# Tuning a nanobody against an FMN-binding transcriptional regulator

The target is an FMN-binding negative transcriptional regulator, or possibly one domain of it.

Target sequence: MGHVSNTSAAASLYVPRFNVMDPDAVRPFVESVATAQLVTVGEDGVPDATFLPVLWEDDRLVGHLARANAHWRRIVDGSPALAIVTGPDAYISPSWYATKAEHGKVVPTWNYSVVHLRGRVCVHDDAGWVRGLVTRLTDRHESPRDEPWAVSDAPADYIEKNLRPIVGVSLLVESVEAKAKLSQNRSDEDRSGVASGLADDGRDPSSLVIS

The binder is a 126-residue nanobody, with residues numbered sequentially along each chain.

Starting sequence: QVQLVESGGALVQPGGSLRLSCAASGFLSGIEIMRWYRQAPGKEREWVAAIIASNGSTTYEDSVKGRFTISRDDARNTVYLQMNSLKPEDTAVYYCAANQLINDPERGRFDVKDHWGQGTQVTVSS

This is the structural model for those sequences.
């Protein structure tokens, strides 16, 4: 357990030192993105992936799959799995760097933020569990609204009918790889140029370059 | 290294109240969740309450809902458990625990690490 196992025929997230996300920002980032790709490997060694809305509650990332999606039938309970949470990304033009005019030693890159959550996956084919999750997911996304909709606003039998085609999933989180590539290795002048360039391109600089 | 020190345990009569404190010190960056557990004589340790560091959300084990309240004082790096309407069944050693994202530079990732205090005794008896 004290060494990196070279069982990494599977990819690992590459996180240079300048791009290590502040550990206090990791959970807020995951909560803000609110979706993930869940990747599991069945007994045949072939990965399956599903994009889903998620909540990170306590030590578990939770979500649900359509019952018709065969992915959940291939999950071995307690097996290793990966959830990929992807934030905004953008091309960064070297023309935005102030230092281009100074010495020309600039190249293009992409800025982005991403979190890998690794752990053990379980399936929850239980109506109570799924009802609880759907309620919490709904409340999370409705609470900022002026007139929040709640699950109790619909007839109870209609809600129960719409829960039947859903299966729950959880990932017990054991480790996290978290990258924020936001021009941290650039001067203040270069970062200001990136922020202006992104804004001119119609992108929000606050999530794409560090201020 | 995180250190957690519980205090406030005492002997109280049924129906009484206590407030437990858990003072955290050391390298506190990456603390995700603070929890209270308890262990009665001859029983397994059981979860009591939790608070999420980033948003203050709280959860409780069913038998303590409405009687116990977990809270934080960020300025003092302290988590509290206010225990009201105490019953003999609440007699236990109470432990504070924390989950933390710890940078593992050799692996290029954060590991989730659990930290535990030494516990404080609560006894509810006439």
């Amino acid at each position: 357990m004290g060494h990196v196992s070279n069982t990494s025929a599977a990819a690992s997230l590459y996180v240079p030192r300048f791009n290590v996300m502040d550990p206090d920002a990791v959970r807020p980032f995951v909560e803000s993105v609110a979706t993930a790709q869940l990747v599991t490997v069945g007994e045949d060694g072939v990965p399956d992936a599903t994009f889903l809305p998620v909540l990170w509650e306590d030590d578990r990332l939770v979500g649900h799959l359509a019952r018709a999606n065969a992915h959940w039938r291939r999950i071995v309970d307690g097996s290793p799995a990966l959830a990929i949470v992807t934030g905004p990304d953008a091309y960064i033009s070297p023309s935005w760097y102030a230092t281009k005019a100074e010495h020309g030693k600039v190249v293009p890159t992409w800025n982005y933020s991403v979190v890998h959550l690794r752990g053990r996956v379980c399936v929850h084919d239980d109506a109570g569990w799924v009802r609880g999750l759907v309620t919490r997911l709904t409340d999370r996304h409705e609470s900022p609204r002026d007139e929040p909709w709640a699950v109790s606003d619909a007839p109870a039998d209609y809600i129960e009918k719409n829960l039947r085609p859903i299966v729950g999933v959880s990932l017990l989180v054991e480790s996290v790889e978290a990258k924020a590539k936001l021009s941290q290795n650039r001067s203040d002048e270069d970062r200001s140029g990136v922020a202006s360039g992104l804004a001119d391109d119609g992108r929000d600089p606050s999530s794409l370059v560090i201020s | 290294q995180v250190q957690l020190v519980e205090s406030g345990g005492a002997l109280v009569q049924p129906g009484g109240s206590l407030r437990l404190s858990c003072a955290a010190s050391g390298f506190l960056s990456g603390i995700e969740i603070m929890r209270w557990y308890r262990q009665a004589p001859g029983k397994e340790r059981e979860w009591v309450a939790a608070i999420i560091a980033s948003n203050g959300s709280t959860t409780y084990e069913d038998s303590v809902k409405g009687r116990f309240t977990i809270s934080r004082d960020d300025a003092r790096n302290t988590v509290y458990l206010q225990m009201n309407s105490l019953k003999p069944e609440d007699t236990a050693v109470y432990y504070c625990a924390a989950n933390q994202l710890i940078n593992d530079p050799e692996r290029g990732r954060f590991d989730v690490k659990d930290h535990w205090g030494q516990g404080t005794q609560v006894t509810v008896s006439s």

The site on the target combines a helix (P23, D24, V26, R27, P28 and E31), strands carrying W56 and V173 to E177, and loops that include V20, M21 and the acidic pair D58 and D59.

All structures and outcomes here are computed predictions, with no laboratory measurement behind them. Each variant adds one edit to the working design, the best so far, and is compared with it.

## The CDR3 and CDR2 loops

R107Y replaces a CDR3 arginine that has no lasting contact with the target. Predicted affinity falls. The variant cannot be placed on the target with confidence, and the contacts do not explain why.

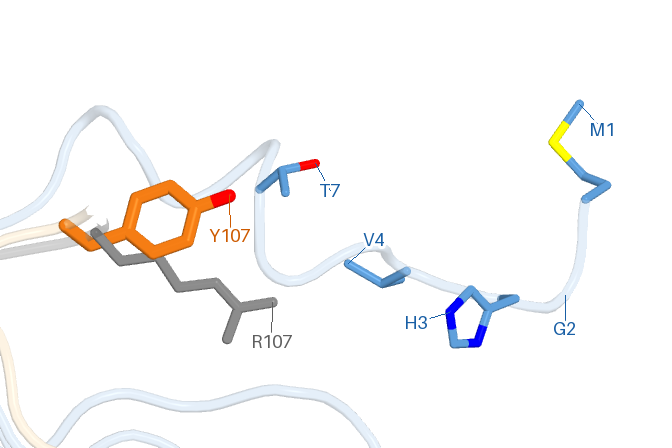
R107Y is shown near target residues M1 to V4 and T7, with the old side chain gray, the new one orange and the target's residues blue. Here and below, any dashes link polar atoms that lie close in one sampled model; some don't hold up in repeat predictions, and the text doesn't count them.

In CDR2, S54N enlarges a serine that rests against the target's P28. This variant comes out behind in the prediction, with no reliable binding geometry. The longer amide may fit poorly so close to the helix.

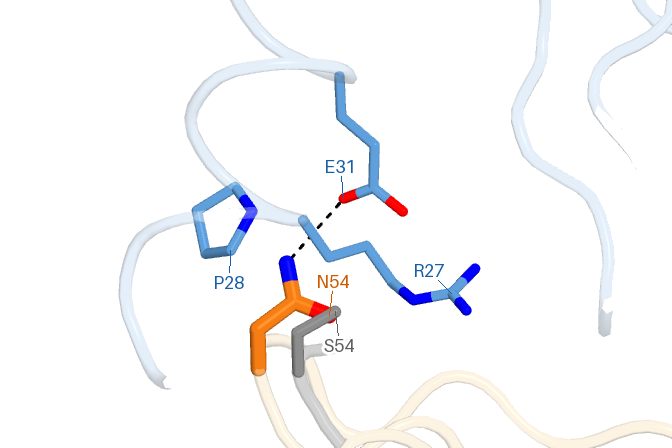
S54N is shown with target residues R27, P28 and E31.

F110R changes a CDR3 phenylalanine whose ring lies against the target's V20 and P23 while its backbone hydrogen-bonds to that of V176. Predicted affinity falls sharply, and no convincing complex emerges. A flexible, charged side chain is probably a poor substitute for a flat ring on this nonpolar patch.

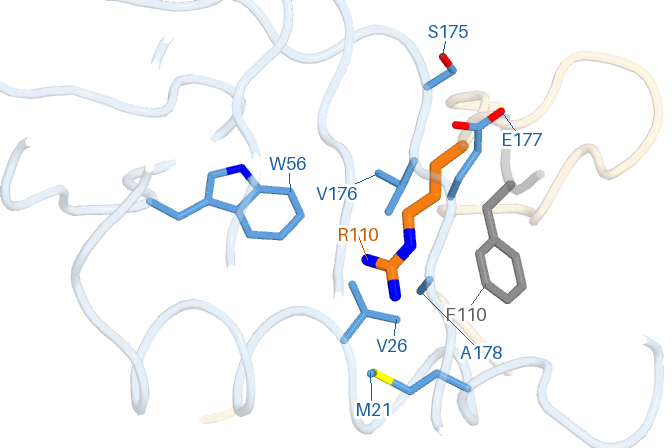
F110R is laid onto the earlier design's pose, among target residues including M21, V26, W56 and V176.

## CDR1 at the start of the helix

G30A adds a methyl group to a CDR1 glycine whose backbone hydrogen-bonds to the target's D24. The variant comes out far behind in the prediction, and its placement is uncertain. Glycine fits tight spaces and adopts backbone angles that strain other residues, and either property could matter here. The starting sequence remains the working design.

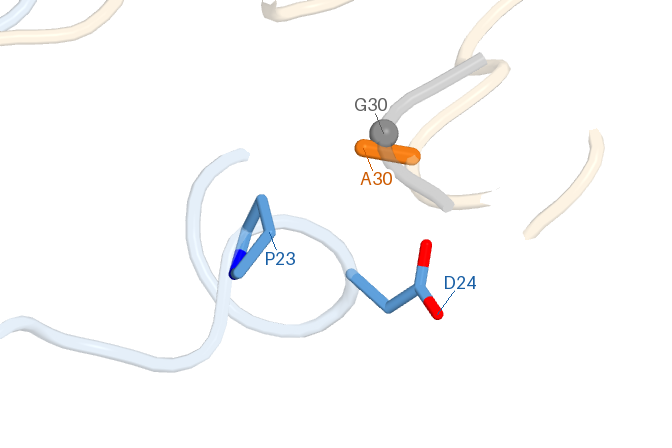
G30A is shown beside target residues P23 and D24.

## Around the target's V20 and P23

N103W puts a large aromatic group in place of a CDR3 asparagine with no consistent partner on the target. Predicted affinity rises, and the edit joins the working design. The tryptophan lies against the target's V20, so the gain plausibly comes from covering nonpolar surface that the asparagine leaves exposed.

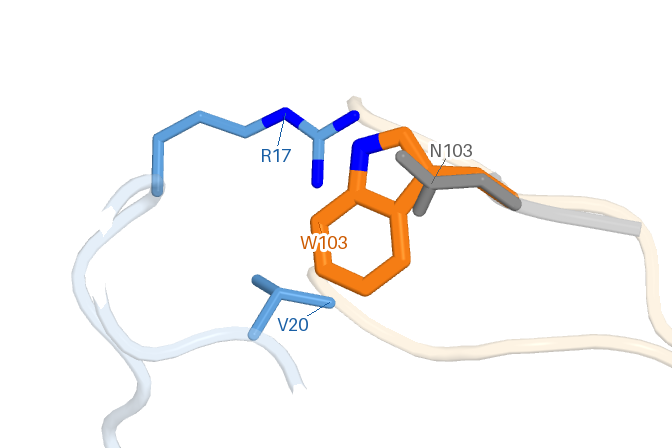
N103W is shown with target residues R17 and V20.

W103F trades that tryptophan, resting on the target's V20, for a smaller aromatic residue. Predicted affinity is essentially unchanged. Phenylalanine reaches the same valine, which suggests that a single ring is enough. The working design keeps W103.

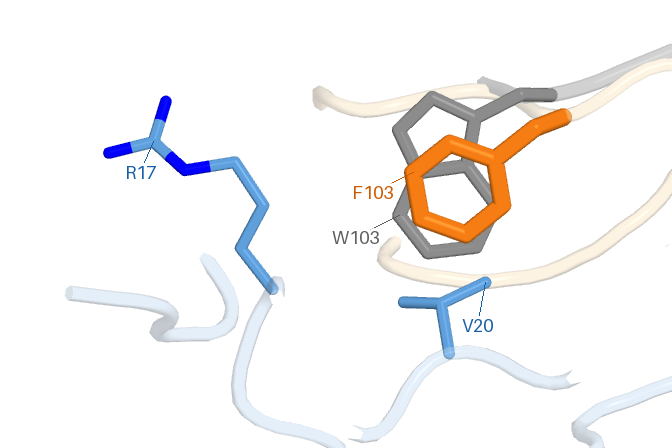
W103F is shown with target residues R17 and V20.

G30N gives a polar side chain to the binder glycine that bonds to the target's D24. Predicted affinity falls steeply. The asparagine touches the target's P23, but the hydrogen bond disappears, and the binder's S54 and L101 lose contact with the target's P28 and V26, respectively. A side chain here seems to shift the nanobody's seating along the helix.

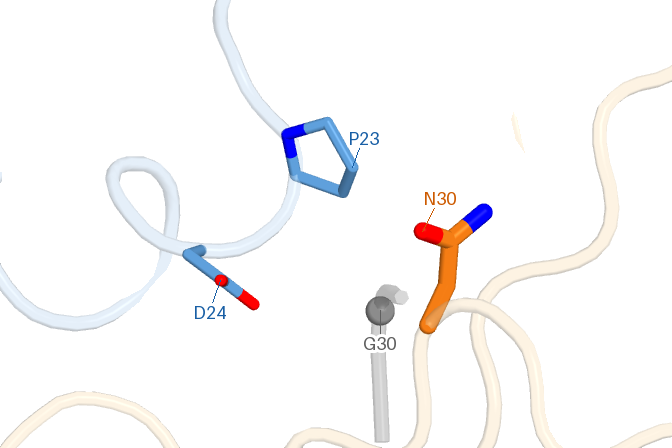
G30N is shown beside target residues P23 and D24.

## CDR3 along the strand and neighboring loop

V112G removes the side chain of a binder valine that touches the target's E174 and shares a backbone hydrogen bond with it. The prediction puts the variant about level with the working design. The glycine holds no stable contact, while the binder's W103 picks up the target's V15, which may offset the loss. V112 is retained.

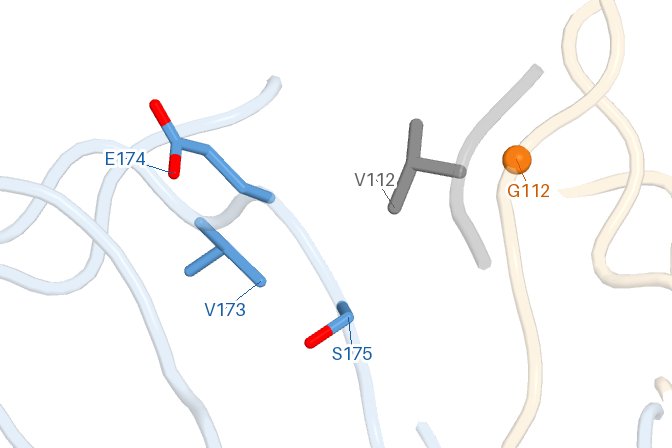
V112G is shown with target residues V173, E174 and S175.

F110Y adds a hydroxyl to the binder ring that sits against the target's V20, P23 and V176. It comes out ahead in the prediction and is carried forward with W103. Tyrosine keeps the contacts with V20 and P23 and the backbone bond to V176, and adds a hydrogen bond to the backbone of the target's M21. The binder's I52 slips away from the target's R27, but the new bond likely outweighs that. Unlike arginine, tyrosine supplies a polar group without giving up the ring.

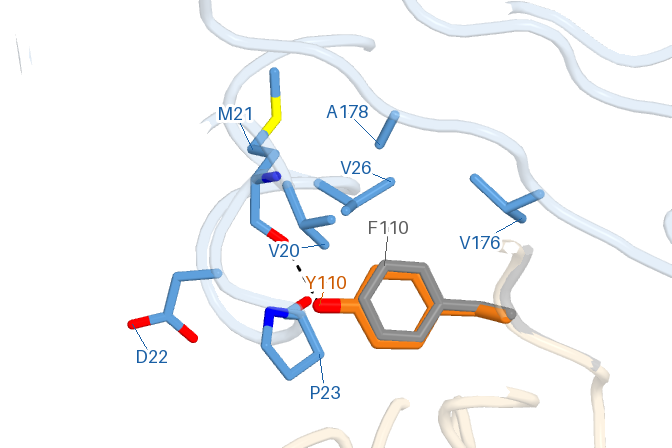
F110Y is shown among target residues including V20, M21, P23 and V176.

W103E swaps the binder tryptophan on the target's V20 for an acidic residue. The result is a large fall in predicted affinity. Glutamate finds no steady partner, and the binder's R109 parts from the target's S175. Since both aromatic residues reach V20 and neither polar one does, this position appears to need a broad nonpolar surface.

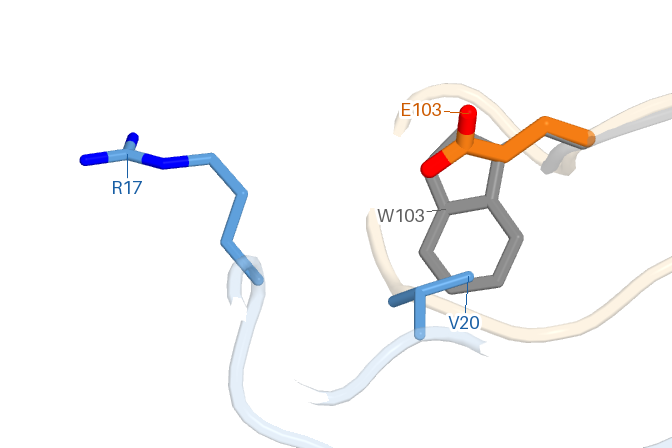
W103E is shown with target residues R17 and V20.

## CDR1 across the helix

G30F places a bulky ring on the binder glycine whose backbone meets the target's D24. The variant comes out well behind in the prediction. Phenylalanine leans on the target's P23, but the bond to D24 is lost, as is the contact between the binder's S54 and the target's P28. Small, polar and aromatic replacements all fare badly, pointing to a need for glycine itself.

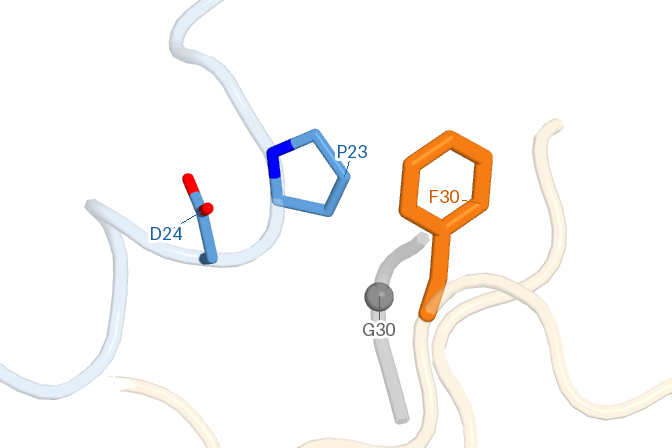
G30F is shown beside target residues P23 and D24.

E32W replaces a CDR1 glutamate that lies along the target's R27 and forms a salt bridge with it. Predicted affinity falls a long way. The tryptophan touches the target's R27 and W56, and the binder's L101 gains the target's V176, but the salt bridge is gone. The cost could lie in the lost charge or in accommodating so large a ring, and this variant alone cannot separate the two.

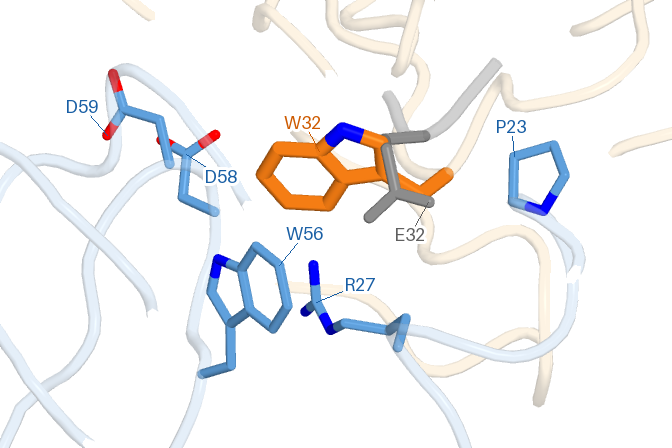
E32W is shown with target residues P23, R27, W56, D58 and D59.

E32L exchanges the same glutamate, paired with the target's R27, for a medium-sized nonpolar residue. Predicted affinity rises sharply, and L32 enters the working design. Leucine also touches the target's R27 and W56. In addition, the binder's I52 and S54 settle against R27, and S54 hydrogen-bonds to the target's E31.

The salt bridge therefore looks dispensable, leaving size or shape as the likelier problem with tryptophan. Arginine has a nonpolar stem beneath its charged tip, and leucine may fit against that stem and W56 while letting CDR2 draw closer.

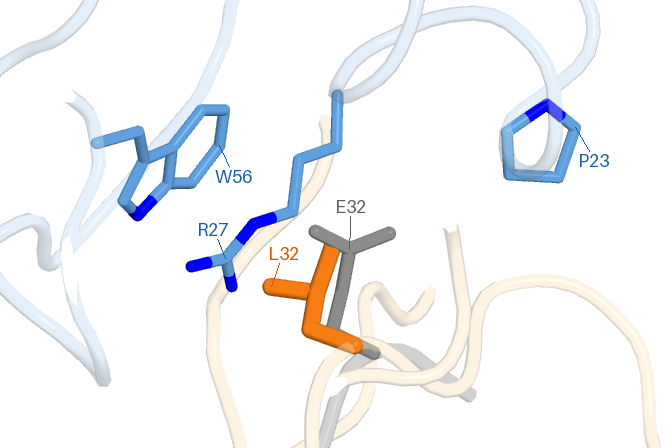
E32L is shown with target residues P23, R27 and W56.

## CDR2 and the CDR3 strand contact

A53I enlarges a CDR2 alanine that makes no persistent contact with the target. Predicted affinity holds about steady, and A53 stays. Isoleucine does not engage the target either, so its extra bulk probably lies outside the interface, even though both of its neighbors take part.

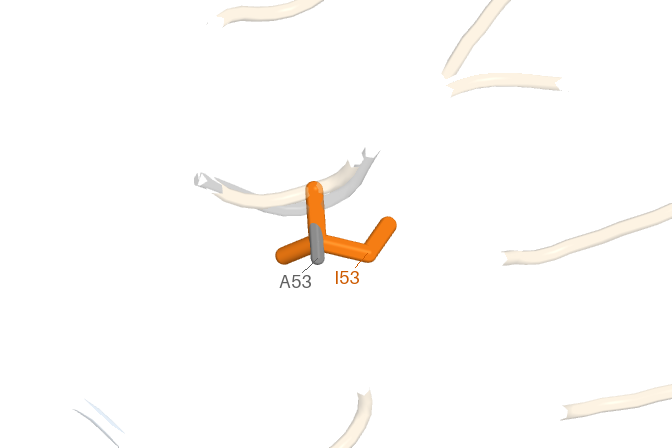
A53I is shown with no target residue near enough to draw.

V112P changes the binder valine that now rests on the target's V173 and E174 and hydrogen-bonds to the E174 backbone. The variant comes out behind in the prediction and is set aside. Proline keeps only the touch on E174, and the binder's I33 and R35 both lose hold of the target's D59, breaking a salt bridge in the case of R35. Proline has no backbone NH to donate, but glycine loses the same hydrogen bond at no clear cost, so the rigid ring may also distort the loop's fit.

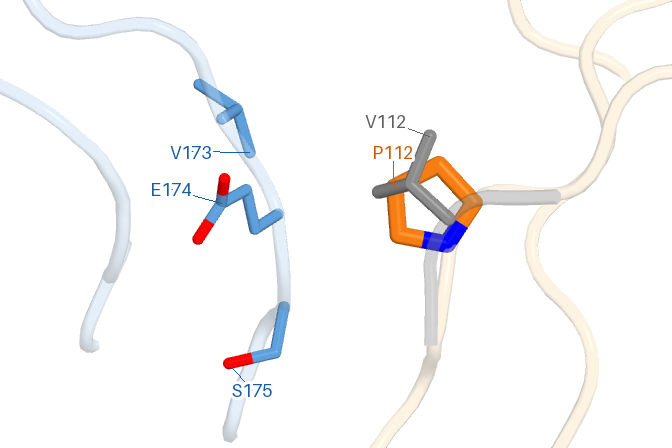
V112P is shown with target residues V173, E174 and S175.

## The whole interface

The best design overall carries E32L, N103W and F110Y. It comes out far ahead of the start in the prediction, and its interface is modelled with confidence.

Final sequence: QVQLVESGGALVQPGGSLRLSCAASGFLSGILIMRWYRQAPGKEREWVAAIIASNGSTTYEDSVKGRFTISRDDARNTVYLQMNSLKPEDTAVYYCAANQLIWDPERGRYDVKDHWGQGTQVTVSS

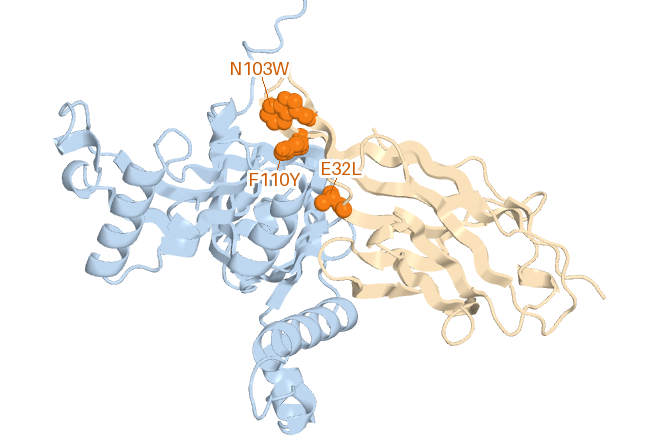
The final complex is shown with the target pale blue, the binder pale orange and the side chains that differ from the start as orange spheres.

Against this target, the predictions favor a binder with a medium-sized nonpolar side chain at position 32, facing the target's R27 and W56, and an aromatic ring at 103, over the target's V20. At 110 they favor tyrosine, which both covers the target's V20 and P23 and bonds to the M21 backbone. Beside the helix, they prefer that the binder keep glycine at 30 and a small serine at 54. The binder's I33 and R35 meet the target's acidic loop, and its L101 covers the target's P23, V26 and V176, although no variant tests these three binder positions.

The predictions argue against adding a side chain at binder position 30, and against tryptophan at 32, asparagine at 54, glutamate at 103, tyrosine at 107, arginine at 110 and proline at 112. A new contact alone does not ensure higher predicted affinity: the side chain also seems to need a size and shape that leave the surrounding loops well seated.